A loop proline, covered by a tryptophan, a leucine and an alanine of the starting minibinder, marked the site on the target, a DUF2290 domain-containing protein from Burkholderiaceae. All structures and binding changes here were computed, and none was measured in the lab.

Target sequence: MASKVRRITEDYKLFVDALTEKELLIDSNPLAQYQVEGCDRISWSRAGNLAYLFTDYSSIEQYVQVLNNRDFNFCFIDGGLAQIDYTIKGDEVIKHRLCYIPCPFSYSPADWPDIPLSDIPSMMGPEDFLRNAKLASPIRFDFDSKFQDERHAYSHVTLNKQTCRIPAYGPVSLGHFFRFVIRYFYEETVEMGEWLTDVRPRLYSRTLEHPSPHEIHIDSAVGFE

Starting binder: MSEEEYEKLFERFAKELKPEVRAKLRKLGVEPTEEEKRRFYEIAQETVEDWKRVLSEEDLFDAMKARLMIYVGKVKRASKRRKAAQ

Predicted starting complex, target first:
Amino acid sequence: MASKVRRITEDYKLFVDALTEKELLIDSNPLAQYQVEGCDRISWSRAGNLAYLFTDYSSIEQYVQVLNNRDFNFCFIDGGLAQIDYTIKGDEVIKHRLCYIPCPFSYSPADWPDIPLSDIPSMMGPEDFLRNAKLASPIRFDFDSKFQDERHAYSHVTLNKQTCRIPAYGPVSLGHFFRFVIRYFYEETVEMGEWLTDVRPRLYSRTLEHPSPHEIHIDSAVGFE
Amino acid sequence: MSEEEYEKLFERFAKELKPEVRAKLRKLGVEPTEEEKRRFYEIAQETVEDWKRVLSEEDLFDAMKARLMIYVGKVKRASKRRKAAQ
Repeated sequence: MASKVRRITEDYKLFVDALTEKELLIDSNPLAQYQVEGCDRISWSRAGNLAYLFTDYSSIEQYVQVLNNRDFNFCFIDGGLAQIDYTIKGDEVIKHRLCYIPCPFSYSPADWPDIPLSDIPSMMGPEDFLRNAKLASPIRFDFDSKFQDERHAYSHVTLNKQTCRIPAYGPVSLGHFFRFVIRYFYEETVEMGEWLTDVRPRLYSRTLEHPSPHEIHIDSAVGFE
Repeated sequence: MSEEEYEKLFERFAKELKPEVRAKLRKLGVEPTEEEKRRFYEIAQETVEDWKRVLSEEDLFDAMKARLMIYVGKVKRASKRRKAAQ
């Protein structure tokens, strides 16, 4: 039994329970867990159509496509989306993609009763678009133990453009990802301070062997204090 | 999904999830409309129909719980809107 698979799925359940208790979610899909090619996969869909993942600059049209295809694990009360994808082989995380996709326009369910989120952009006139559209970039925490690039670590954060990759010290646990999203995007909305102190993220091993003194690096909380 | 598995799942819904939803609404001071009450059952059915081919019975139960609690939030917001309009 792959204990990391069990730990990730258990942490996911705890986080969804906490998010619904705090009324942070307006939609969710069940976690998909399955095996492919000798690996355990944890994702939002068993179909596994990764061609629809955000990999570049996000537009309102791409955001709407993600919503209509249900290519997300859950949707926050402001329209932000989470995409969670882990690949585990022999009880090791060998790949992940953890993406937070901010809503590209101002949204609250109170302002749009009974209107599907995906329909709202087509209902905006030019003045509404100017007032409500946001400059938003997906934030993606990538890890691939088999990916090698002359200048890039196995672990990185990708912002805006696929080639904008900020090296990170190691893979990101689900708890660290959720803590990041809640702390920086939702803490003021629901006062999650007590919840944040009770979240105990899993620690993974560092994979960045030679950090460069000339580069910016993301410390992904691999574990030496 | 067999008819027996379906009946067992909805027996669990009635015994465990429905009271949990009712308790949550009571704690929030929210009285759902008759339409909203029917919607809780419909959400449970829709969750099963959407995922019965790919999820285990336990994972279906967890999916039901998540979607029901999300709907509690929607009922709460609708209740506040109705009170403000009075």

Each step made substitutions in the baseline, the best binder up to that point.

## Step 1: R77N

Binder R77, in helix 3, rested against target P109. With asparagine there, computed binding fell sharply. No reliable pose emerged, suggesting that the position needed arginine's reach or charge.

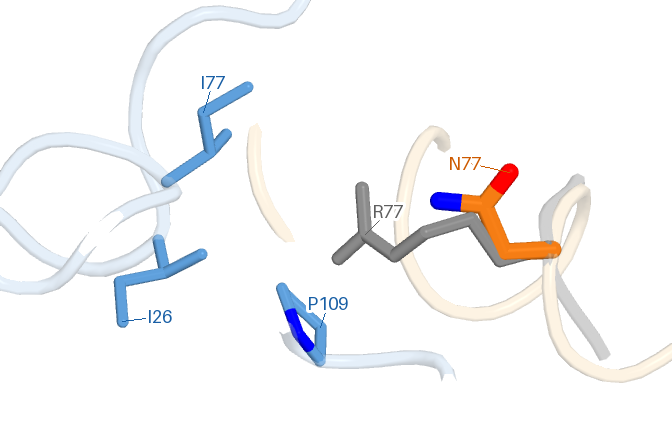
R77N near target I26, I77 and P109, with the old side chain gray, the new one orange and target residues blue. In every panel, a dashed line is a polar contact in that particular model; a bond that most other predictions lack is treated as absent in the text.

## Step 2: V54A/A66L/I70V/K76R

Binder V54 grazed target R46, and A66 grazed target V16, T20 and S28. I70 packed against target T20, L25, I26 and D27, while K76 paired with target E23. The variant was far less likely to bind, by the model. Its placement was uncertain, and no single substitution could be blamed.

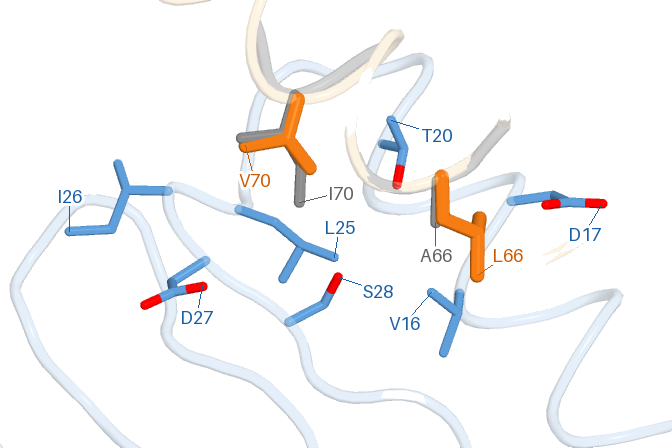
I70V and A66L with target V16, D17, T20, L25, I26, D27 and S28.

## Step 3: W51M/A63V/R67K/I70L

Binder W51 lay on target N29 and P30, and A63 also met that proline. R67 hydrogen-bonded to the backbone of target S28, beside the patch under binder I70. Computed binding dropped steeply. Reshaping several packing residues may have spoiled the fit, but there was no dependable pose to check.

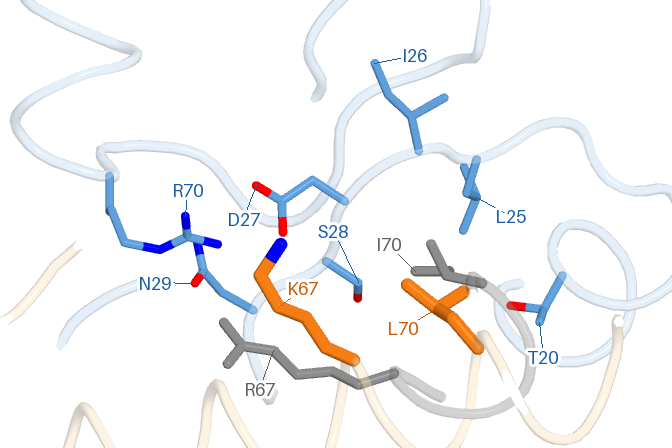
I70L and R67K with target T20, L25, I26, D27, S28, N29 and R70.

## Step 4: K24F/L28E/R67M/R77Q

In helix 1, K24 formed a salt bridge with target E21, and L28 brushed target E23. R67 and R77 met target S28 and P109, respectively. The model rated binding much less likely and settled on no pose. Losing positive charge near an acidic surface was a plausible cause.

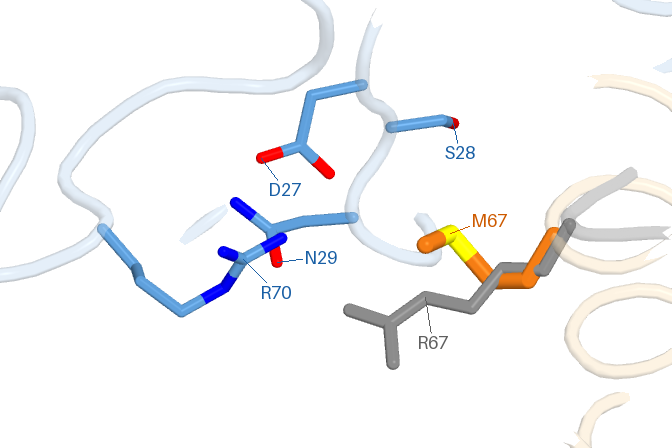
R67M with target D27, S28, N29 and R70.

## Step 5: F13R/W51Y/D62R/R67K

Binder F13 had no lasting target contact, W51 covered target N29 and P30, D62 paired with target K13, and R67 bonded to target S28. Computed binding held about level, and the baseline stayed.

Y51 kept target P30 covered and hydrogen-bonded to target N29. K67 kept the backbone bond and added a salt bridge to target D27, while R62 put a like charge beside target K13. Gains and losses may have cancelled.

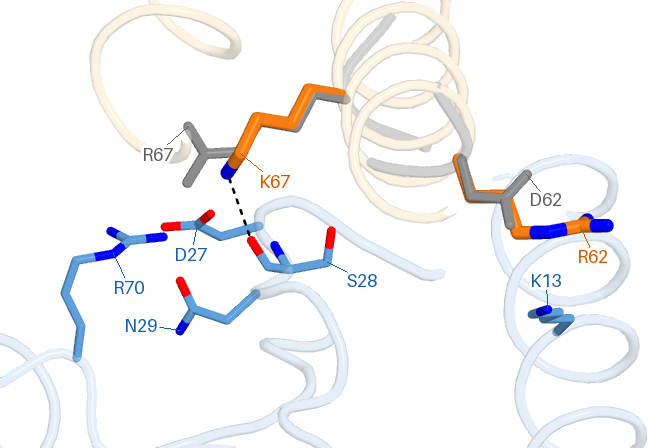
R67K and D62R with target K13, D27, S28, N29 and R70.

## Step 6: K24R/I70T/K74N/R77N

Binder K24 and K74 formed salt bridges with target E21 and D114, I70 covered the patch around target L25, and R77 met target P109. Computed binding went far down, leaving no trustworthy pose. R77N had done that alone, so the other substitutions' effects were unclear.

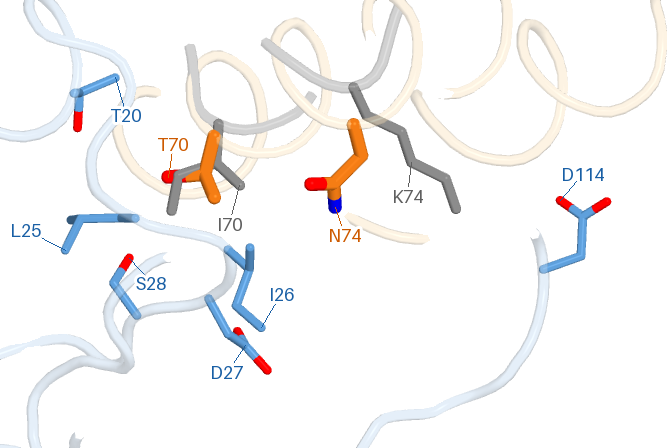
I70T and K74N with target T20, L25, I26, D27, S28 and D114.

## Step 7: I70V

This substitution trimmed one carbon from the side chain lying on target T20, L25, I26 and D27. By the model, binding became far less likely. The binder could not be placed with confidence, suggesting that it depended on isoleucine filling this patch.

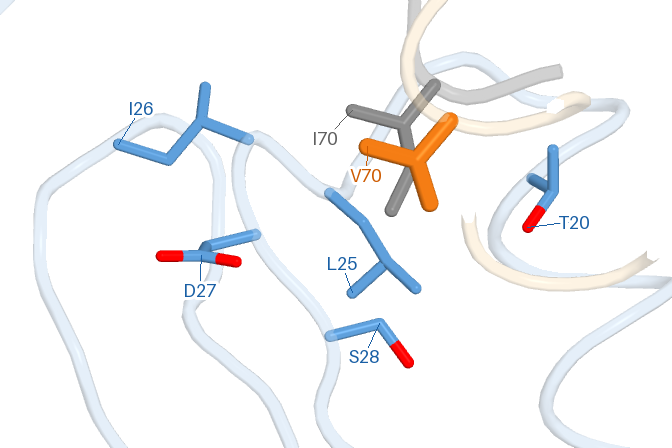
I70V with target T20, L25, I26, D27 and S28.

## Step 8: L55K/K65E/I70E/R81Q

Binder loop residue L55 touched target P30, K65 grazed target D17, and I70 occupied its patch. R81 lay on target P113 and bonded to the backbone of target A110. A large fall in computed binding followed. No pose was reliable, but putting charges at nonpolar packing positions was probably costly.

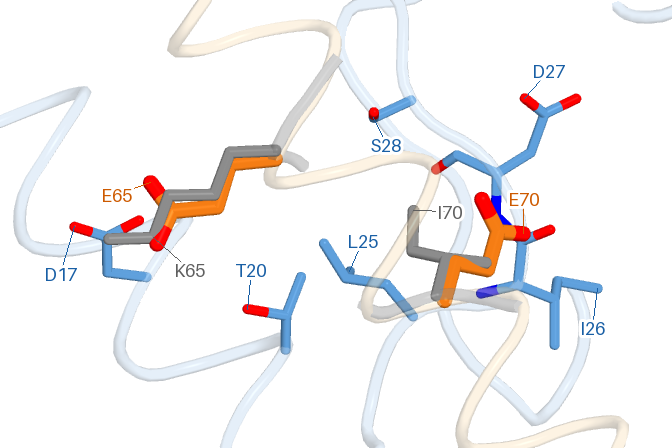
I70E and K65E, laid onto the baseline's pose, with target D17, T20, L25, I26, D27 and S28.

## Step 9: D62E

D62, in helix 3, packed against target K13 and formed a salt bridge with it. Computed binding went up with glutamate, and this variant became the baseline.

E62 kept the same interactions. Elsewhere, binder D50 gained a salt bridge to target R46 and W51 reached target A32 and R46, while M69 left target T20 and R77 left target P109. The longer acid may have let helix 2 settle closer.

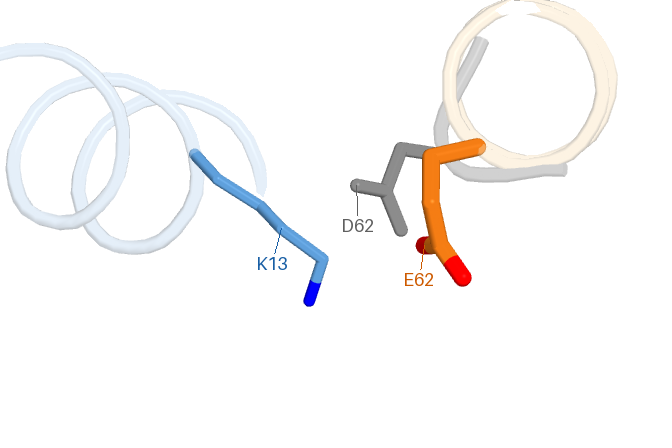
D62E with target K13.

## Step 10: V54S

V54, in helix 2, now sat against target A32 and R46. Serine made the design less likely to bind, by the model. S54 only skimmed target R46, and the new contacts of binder D50 and W51 disappeared, although R77 returned to target P109. Valine's nonpolar bulk probably supported that part of the interface.

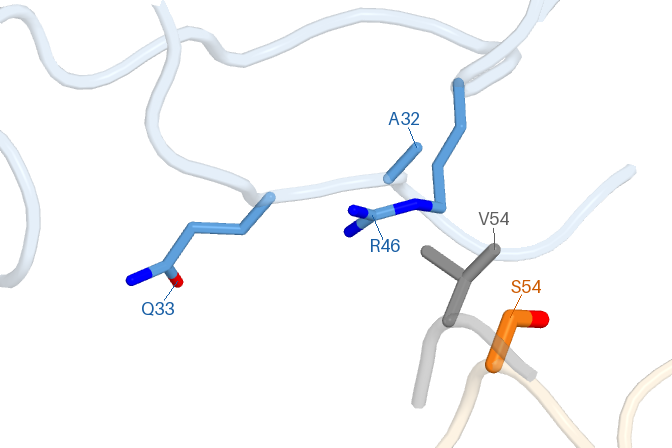
V54S with target A32, Q33 and R46.

## Step 11: G73F

G73, in helix 3, made no consistent contact with the target. Phenylalanine raised computed binding and was carried forward. Its ring lay across target T20, E21 and E23, apparently filling space that glycine had left empty. Replacing glycine may also have steadied the helix.

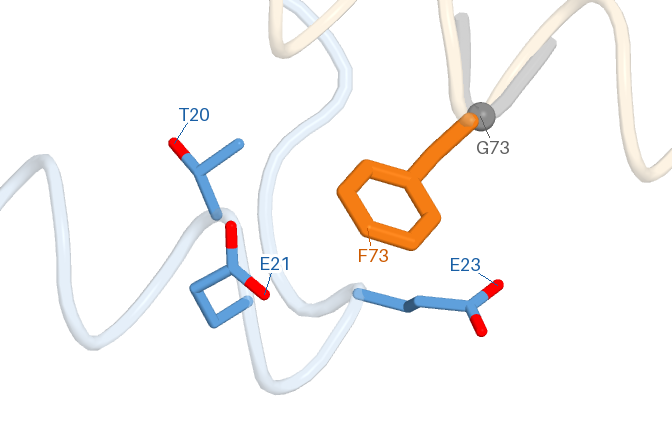
G73F with target T20, E21 and E23.

## Step 12: I70L

In this baseline, binder I70 touched target T20, L25, I26, D27 and S28. Computed binding went down with leucine. L70 lost target I26 and kept the rest. Since the two side chains are the same size, the branching pattern probably mattered.

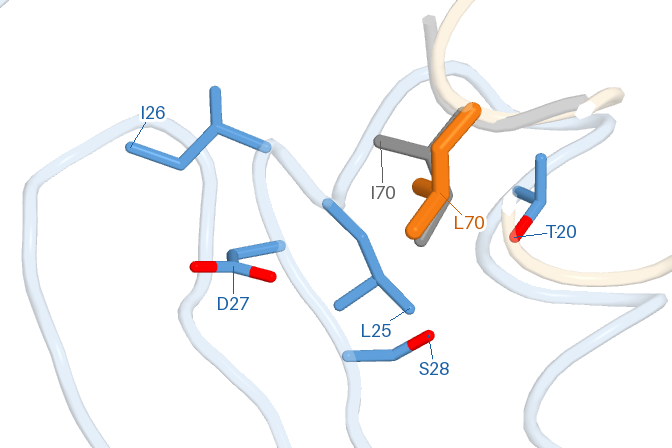
I70L with target T20, L25, I26, D27 and S28.

## Step 13: E20L/V48F/E62D/K65R

Binder E20, V48 and K65 had no stable target contacts, and E62 by now only grazed target K13. The model found this variant more likely to bind, making it the baseline.

The restored D62 formed a salt bridge with target K13, and R65 formed one with target D17. Binder L20 and F48 stayed out of contact. Charge pairing along that target helix was a likely contributor, though no substitution was isolated.

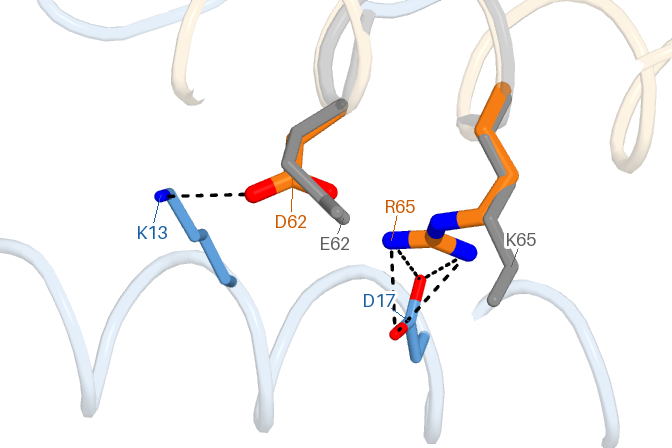
E62D and K65R with target K13 and D17.

## Step 14: K24I/D50N/A66M/M69E

Binder K24 paired with target E21, and D50 held target R46 through a salt bridge and a backbone hydrogen bond. A66 and M69 lightly touched target S28 and T20, respectively. Computed binding declined.

Both salt bridges vanished. M66 packed against target K13 and V16, but E69 sat near the like charge of target D17. Binder W51 also lost target N29, and R77 lost a salt bridge with target E23. Poorer charge matching may have outweighed the added packing.

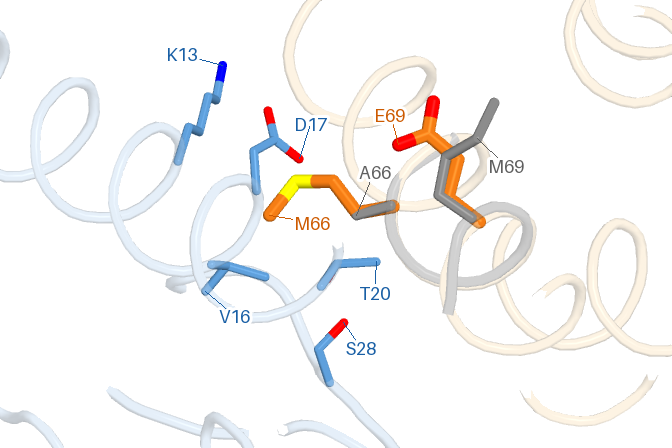
A66M and M69E with target K13, V16, D17, T20 and S28.

## Step 15: D50V

Valine replaced the helix 2 aspartate that paired with target R46. The design was about as likely to bind, by the model, and the baseline kept D50. V50 packed against target R46, so nonpolar contact may have made up for the lost polar bonds.

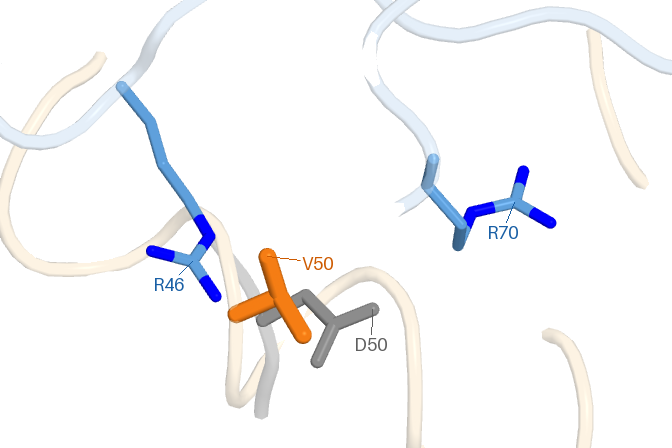
D50V with target R46 and R70.

## Step 16: I70T

Binder I70 still spanned target T20 and L25 through S28. Threonine lowered computed binding. T70 reached only target T20, and was presumably too small and polar for the patch.

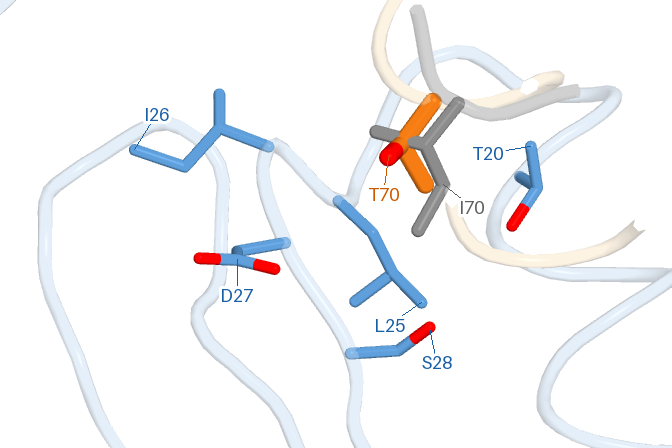
I70T with target T20, L25, I26, D27 and S28.

## Step 17: E58L

E58, in helix 3, had no persistent target contact. Computed binding was essentially unchanged, and leucine was not kept. L58 did not engage the target either, which probably explained the result.

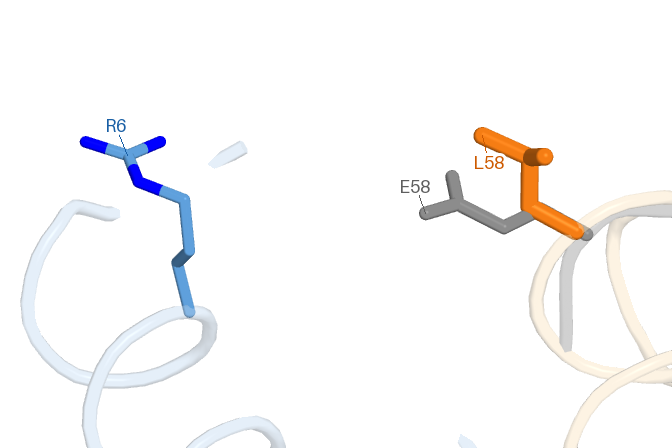
E58L with target R6.

## What the predictions favored

The best design came from step 13 and was far more likely to bind than the start, by the model. It carried E20L/V48F/K65R/G73F, with position 62 back at aspartate.

Final binder: MSEEEYEKLFERFAKELKPLVRAKLRKLGVEPTEEEKRRFYEIAQETFEDWKRVLSEEDLFDAMRARLMIYVFKVKRASKRRKAAQ

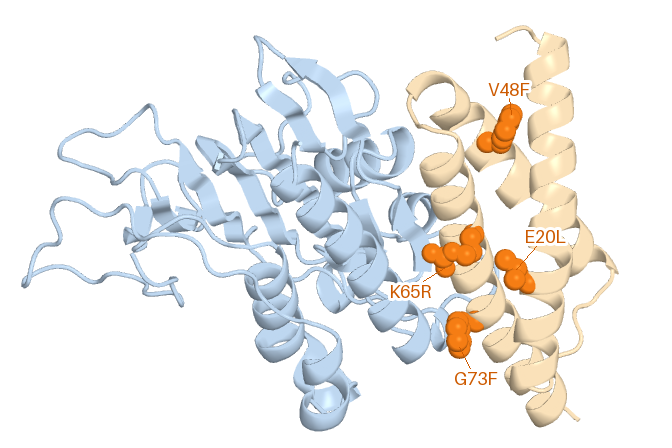
The final complex, with the target pale blue, the binder pale orange and side chains that differ from the start as orange spheres.

The predictions favored close packing from helix 3, with isoleucine at 70 on target T20 and L25 through S28, and phenylalanine at 73 over target T20, E21 and E23. Binder W51, L55 and A63 covered target P30, and nonpolar V54 met target R46.

Complementary charges surrounded this packing. Binder D59 and D62 paired with target K13, R65 with target D17, K24 with target E21, R67 with target D27, and K76 and R77 with target E23, though most were never tested singly. Binder position 62 suited an acid, position 50 accepted aspartate or valine, and position 58 tolerated leucine.

The model disfavored valine, leucine or threonine at binder position 70, serine at 54 and asparagine at 77. Less certainly, since the evidence came from combined substitutions, it disfavored removing positive charges or adding acids opposite target D17, E21 and E23.